Engineer: A lone tryptophan sits in a loop at this site on a DUF190 domain-containing protein from the Terrabacteria group, beside helices rich in charged residues. The binder is an antibody Fv.

The target sequence is: MSDGLRLTAFVSDSDLWHHKPVYHEIVRRAQKAGLAGASAFRGIEGYGATGRIHTTRILSLADELPTIVIIVDTRAKIEAFLPQLDELIPGGLATLEPVEILHFSAARQRRAM

The starting binder is: VH: QVQLVQSGAEVKKPGSSVKVSCKASGGNFTDFFIHWVRQAPGQGLEWIGRIDPDNGETNYNQKFKGRATITADKSTSTAYMELSSLRSEDTAVYYCAREEFTEPGNLRYWGQGTLVTVSS VL: QIQLTQSPSSLSASVGDRVTITCSASSSVILIYWYQQKPGKAPKAWIYYTSSLQSGVPSRFSGSGSGTDYTLTISSLQPEDFATYYCQQSYDGIYTFGGGTKVEIK

Analyst: Every structure and change in binding here is a computed prediction, with no measurement behind it. Numbering runs sequentially along each chain, without an antibody scheme. Binder residues are marked heavy or light, and the rest are the target's. Each candidate is built on and compared with the template, the best design so far.

Engineer: With asparagine in place of light Gly93, in CDR-L3, how does binding compare?

Analyst: The glycine only grazes target Glu87. Predicted binding is far worse, and no reliable pose emerges. The position may lack room for a side chain, or the loop may need glycine's backbone freedom.

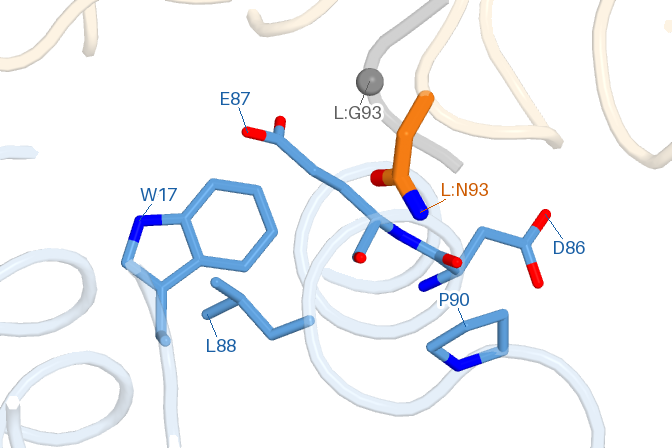
Asparagine in place of light Gly93 is laid onto the template's pose, with the old residue gray, the new orange, and target Trp17, Asp86, Glu87, Leu88 and Pro90 blue. Here and below, any dashes link polar atoms that lie close in one sampled model; some don't hold up in repeat predictions, and the text doesn't count them.

Engineer: Does arginine in place of heavy Asn59, in CDR-H2, gain or lose affinity?

Analyst: The asparagine hydrogen-bonds to target His18. Predicted affinity is conserved, so the template stays. Arginine lies against Glu87 and forms a salt bridge with it, while several contacts shift elsewhere. The new pairing probably just offsets what is lost.

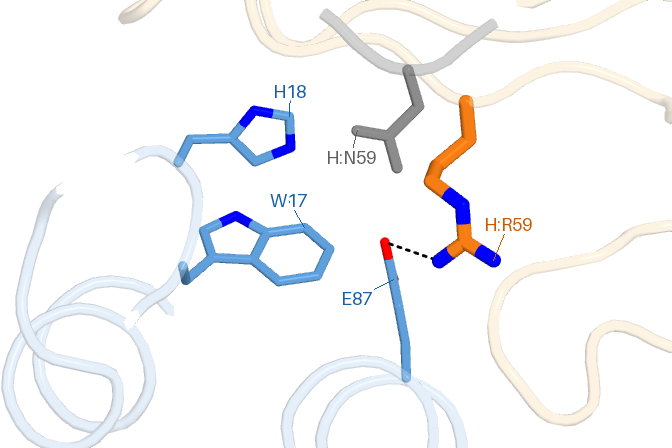
Arginine in place of heavy Asn59 appears with target Trp17, His18 and Glu87.

Engineer: Would tyrosine in place of heavy Asn55, in the same loop, hold the target more firmly?

Analyst: That asparagine brushes target Lys20, Glu25 and Arg28. The modelled hold is about as firm as before. Tyrosine rests against Lys20 and Arg28, but packing lost elsewhere, including heavy Asp54 against Lys32, may cancel the benefit.

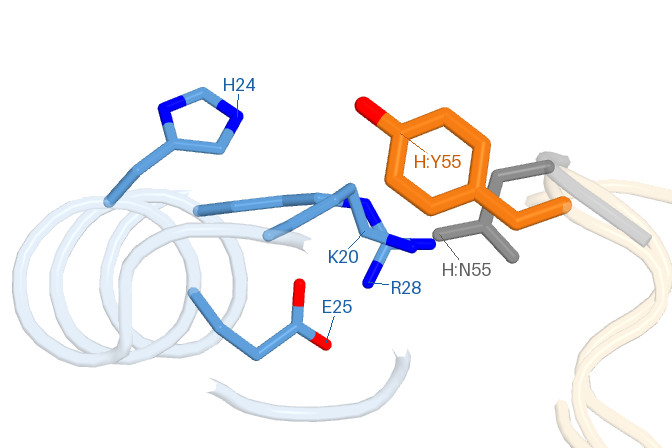
Tyrosine in place of heavy Asn55 appears with target Lys20, His24, Glu25 and Arg28.

Engineer: Good or bad for binding: lysine in place of heavy Glu57, with alanine in place of light Gly93?

Analyst: The CDR-H2 glutamate hydrogen-bonds to target Trp17, lies against His18 and pairs with Lys20, though it sits near the like-charged Glu25. The glycine skims Glu87. The prediction is very bad, with no dependable pose. Replacing the glycine is again suspect, but the two effects cannot be separated.

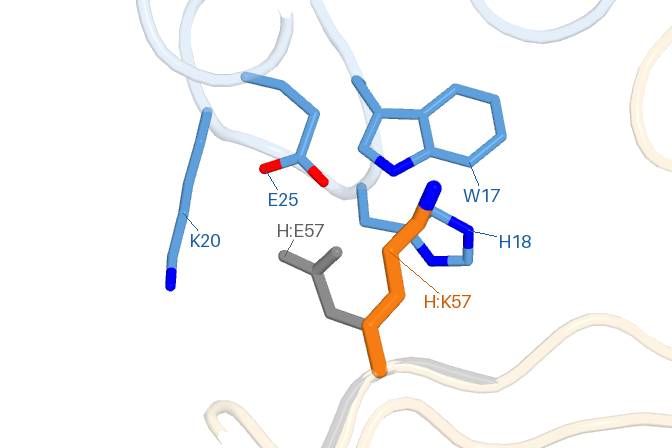
Lysine in place of heavy Glu57 is laid onto the template's pose beside target Trp17, His18, Lys20 and Glu25.

Engineer: In CDR-L1, how does the binder fare with threonine in place of light Ile30 and arginine in place of light Tyr33?

Analyst: The isoleucine leans on target Leu82 and Asp86, and the tyrosine hardly reaches Pro83. The candidate is predicted to bind comparably. Threonine hydrogen-bonds to Asp86, while arginine finds no lasting partner. A polar contact may be making up for lost packing.

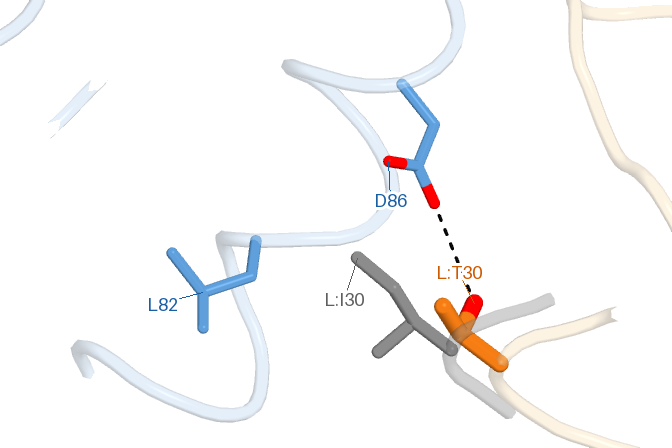
Threonine in place of light Ile30 appears with target Leu82 and Asp86.

Engineer: Is affinity gained or lost with aspartate in place of heavy Thr58, in CDR-H2?

Analyst: The threonine has only glancing contact with target His18. Computed affinity is about the same. Aspartate makes no persistent contact, and although some packing rearranges elsewhere, this position seems to contribute little.

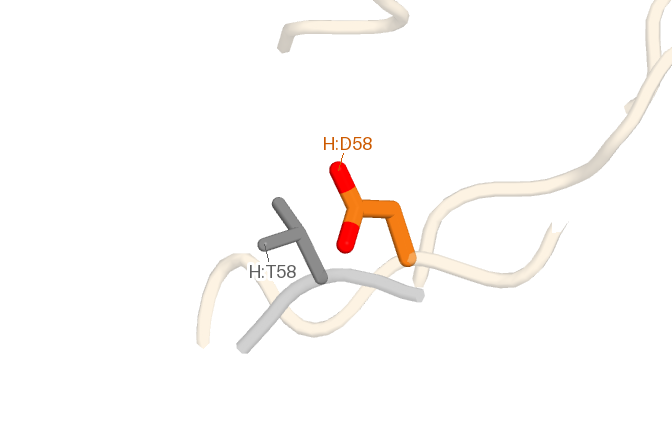
Aspartate in place of heavy Thr58 is shown with no target residue near enough to draw.

Engineer: Would the grip be firmer with tyrosine in place of heavy Asn59?

Analyst: This again removes the asparagine bonded to target His18. The predicted grip is far less firm, and there is no trustworthy pose to inspect. Since arginine is tolerated, size alone is an unlikely cause. A rigid ring may fail to fit where a flexible chain can bend away.

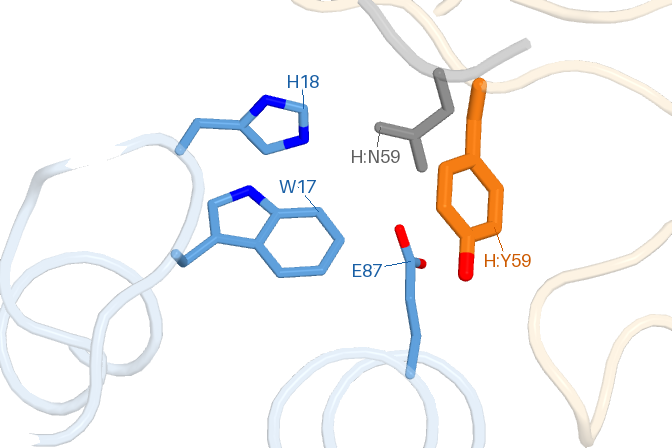
Tyrosine in place of heavy Asn59 appears with target Trp17, His18 and Glu87.

Engineer: Take arginine in place of both light Tyr91 and light Asp92, in CDR-L3. Good or bad?

Analyst: The tyrosine rests on target Asp86 and Pro90 and hydrogen-bonds to the backbone of target Gly91. The aspartate touches Pro90 and shares a backbone hydrogen bond with Asp86. The prediction is good, and this becomes the template. Light Arg91 packs against Asp86 and forms a salt bridge with it, while light Arg92 keeps a backbone hydrogen bond to Asp86 and the Pro90 contact. Positive charge plausibly suits this acidic patch, though neither swap can take the credit alone.

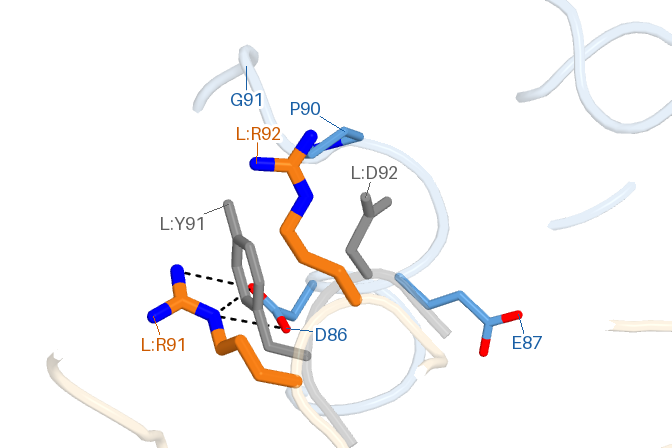
Arginines in place of light Tyr91 and light Asp92 appear with target Asp86, Glu87, Pro90 and Gly91.

Engineer: How does binding compare with lysine in place of heavy Asp52 and serine in place of heavy Glu57?

Analyst: Both CDR-H2 acids lie near target Glu25. The aspartate forms a salt bridge with Arg28, and the glutamate contacts Trp17 and His18. Modelled binding is far worse, without a credible pose. Lysine facing Arg28 could turn attraction into repulsion, although the serine may contribute too.

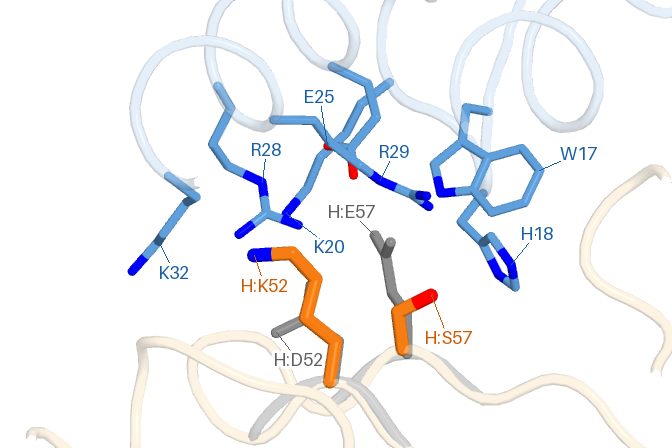
Lysine in place of heavy Asp52 and serine in place of heavy Glu57 are laid onto the template's pose near target Trp17, His18, Glu25 and Arg28.

Engineer: Does valine in place of heavy Glu57, by itself, gain or lose affinity?

Analyst: In this template the glutamate hydrogen-bonds to target Trp17 and touches His18, with Glu25 still close. The candidate gains predicted affinity and becomes the template. Valine nestles against both Trp17 and His18. It likely helps by giving those rings a nonpolar surface while removing the repulsion from Glu25.

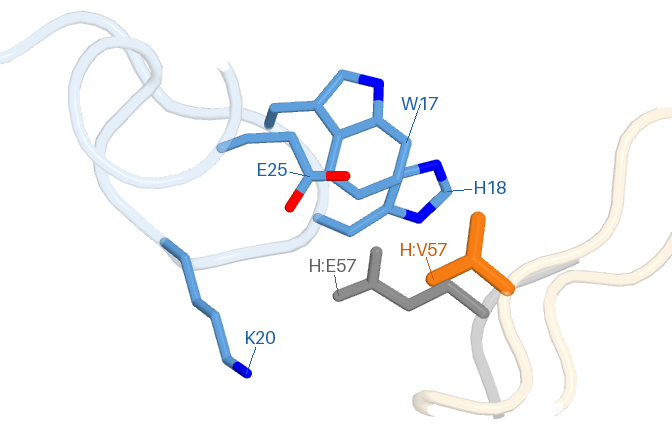
Valine in place of heavy Glu57 appears with target Trp17, His18, Lys20 and Glu25.

Engineer: Would tyrosine in place of heavy Phe101, in CDR-H3, tighten the hold?

Analyst: The phenylalanine lies along target Arg29 and Lys32. The expected hold is much the same, so the swap is not kept. Tyrosine preserves that packing and adds a hydrogen bond to Arg28 and a backbone one to Gln84. The ring probably does most of the work, since new hydrogen bonds often just replace bonds to water.

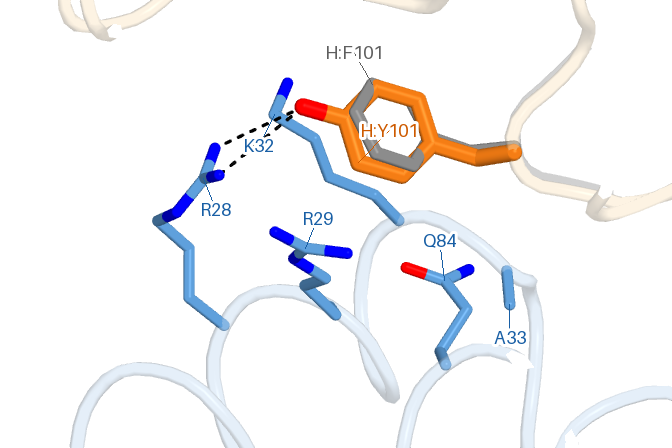
Tyrosine in place of heavy Phe101 appears with target Arg28, Arg29, Lys32, Ala33 and Gln84.

Engineer: Is it good or bad to combine aspartate in place of heavy Asn55 with valine in place of heavy Phe101?

Analyst: The asparagine now skims target Trp17, Glu25 and Arg28, while the ring covers Arg29 and Lys32. The pair is bad for predicted binding. Aspartate forms salt bridges with Lys20 and Arg28 but sits near Glu25. Valine keeps Lys32 and gains a backbone hydrogen bond to Gln84, yet loses Arg29, and heavy Asp31 loses its bridge to Lys32. The missing ring may be responsible, but this candidate does not isolate it.

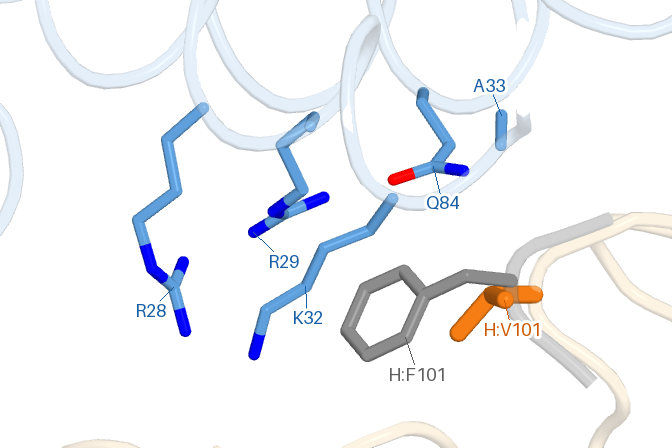
Valine in place of heavy Phe101 appears with target Arg28, Arg29, Lys32, Ala33 and Gln84.

Engineer: How does proline in place of light Ile30 compare with the template?

Analyst: Here the isoleucine touches target Leu82, Pro83 and Asp86. Computed binding is comparable, and the template stands. Proline has no stable contact with the target, which suggests that this packing is dispensable.

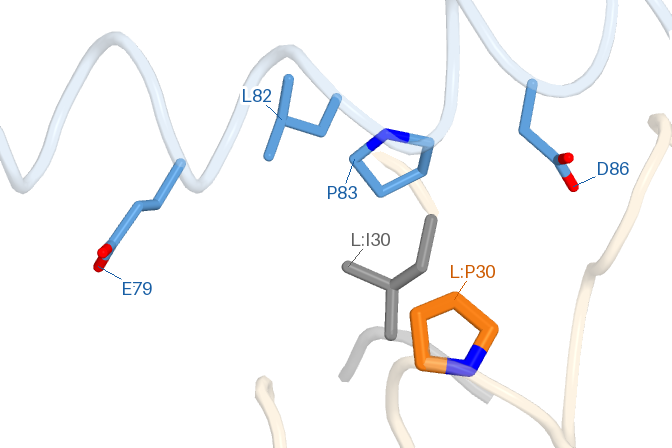
Proline in place of light Ile30 appears with target Glu79, Leu82, Pro83 and Asp86.

Engineer: Does affinity rise or fall with tyrosine in place of heavy Phe33, in CDR-H1?

Analyst: In this template the phenylalanine only brushes target Arg29 and Gln84. Predicted affinity holds level. Tyrosine hydrogen-bonds to both, but heavy Phe101 loses its packing against Arg29, so one contact may be traded for another.

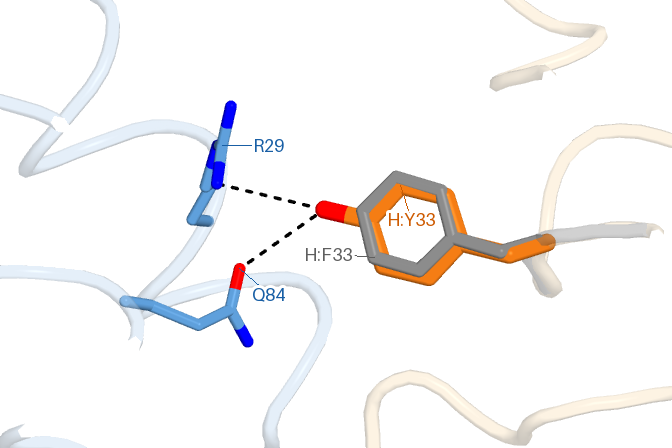
Tyrosine in place of heavy Phe33 appears with target Arg29 and Gln84.

Engineer: Would the binder hold more firmly with lysine in place of heavy Phe101?

Analyst: That removes the ring lying on target Arg29 and Lys32. It is predicted to hold less firmly. Lysine keeps only the Lys32 packing and brings positive charge near Arg28, while heavy Thr30 loses its backbone hydrogen bond to Lys32. Taken with the tyrosine and valine candidates, this suggests that the basic helix prefers an aromatic ring here.

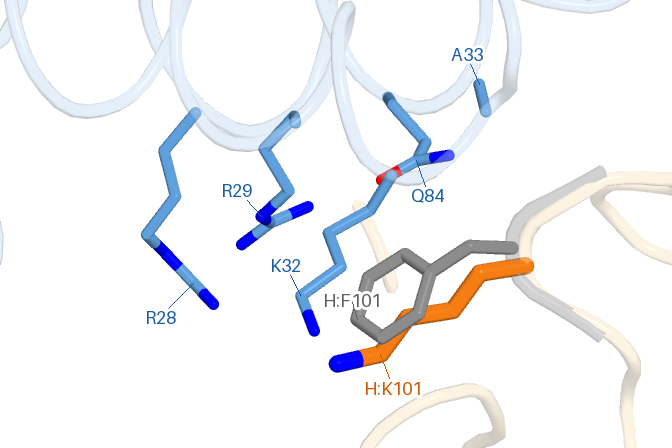
Lysine in place of heavy Phe101 appears with target Arg28, Arg29, Lys32, Ala33 and Gln84.

Engineer: Good or bad: serine in place of heavy Asp52, plus lysine in place of heavy Asn59?

Analyst: The aspartate pairs with target Arg28 near Glu25, and the asparagine now hydrogen-bonds to Glu87. The computed result is very bad. Lysine lies against Glu87 in a salt bridge, but serine scarcely reaches Arg28, and heavy Phe101 slips off Arg29. Losing the Arg28 bridge is the likelier cause, given the earlier tolerance for arginine at heavy position 59, though neither swap appears alone.

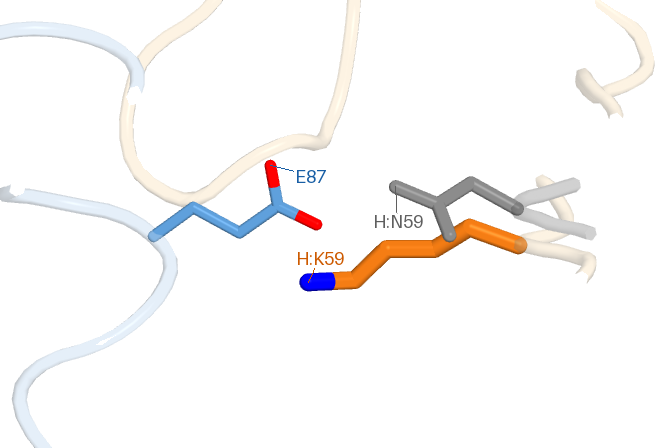
Lysine in place of heavy Asn59 appears with target Glu87.

Engineer: With valine in place of light Ser90, in CDR-L3, how does binding compare?

Analyst: The serine just grazes target Pro83. The candidate is predicted to bind better and becomes the template. Valine touches Pro83 just as faintly, so the contacts do not explain the gain. It might steady the loop.

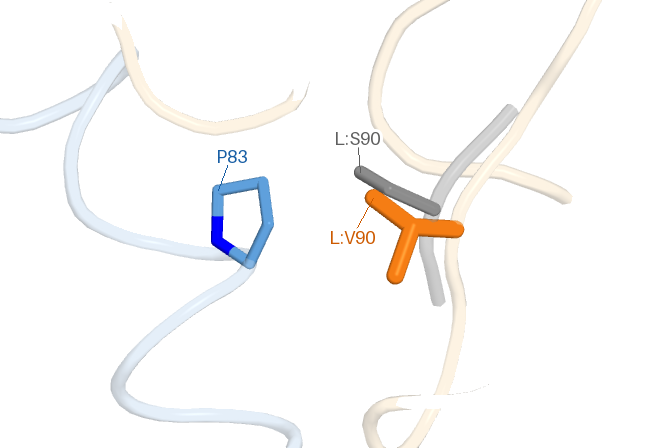
Valine in place of light Ser90 appears with target Pro83.

Engineer: Which design comes out best overall?

Analyst: The one carrying heavy Val57 with light Val90, light Arg91 and light Arg92. It is predicted to bind far better than the start, and its interface is modelled with confidence.

Its sequence is: VH: QVQLVQSGAEVKKPGSSVKVSCKASGGNFTDFFIHWVRQAPGQGLEWIGRIDPDNGVTNYNQKFKGRATITADKSTSTAYMELSSLRSEDTAVYYCAREEFTEPGNLRYWGQGTLVTVSS VL: QIQLTQSPSSLSASVGDRVTITCSASSSVILIYWYQQKPGKAPKAWIYYTSSLQSGVPSRFSGSGSGTDYTLTISSLQPEDFATYYCQQVRRGIYTFGGGTKVEIK

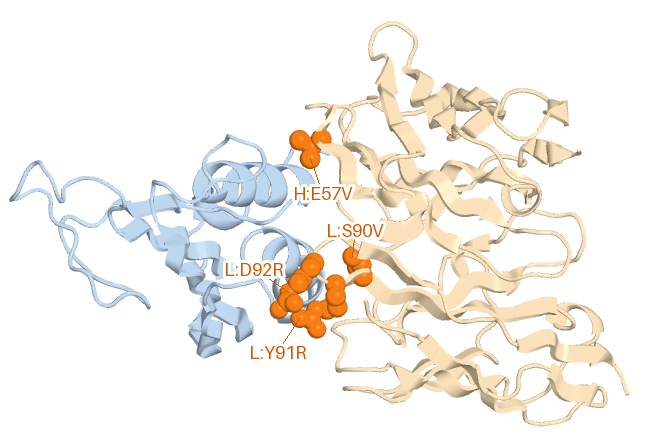
The whole final complex shows the target in pale blue and the binder in pale orange, with side chains that differ from the start as orange spheres.

Engineer: So what does this target want from a binder?

Analyst: The predictions favor matching each patch separately. The target's basic helix takes acids, with heavy Asp31, Asp52 and Asp54 facing target Arg28 and Lys32, plus an aromatic ring at heavy position 101 across Arg29 and Lys32. The acidic patch takes positive charge, with heavy Arg50 at Glu87 and the light arginine pair at Asp86. Target Trp17 and His18 suit a small nonpolar side chain at heavy position 57. Valine is also favored at light position 90, for unclear reasons.

The predictions argue against replacing light Gly93, putting tyrosine at heavy position 59 or removing the ring at heavy position 101. Heavy Asp52 also looks worth keeping, though that evidence comes from paired swaps. Extra hydrogen bonds or salt bridges often bring no predicted gain, especially when they displace contacts already there.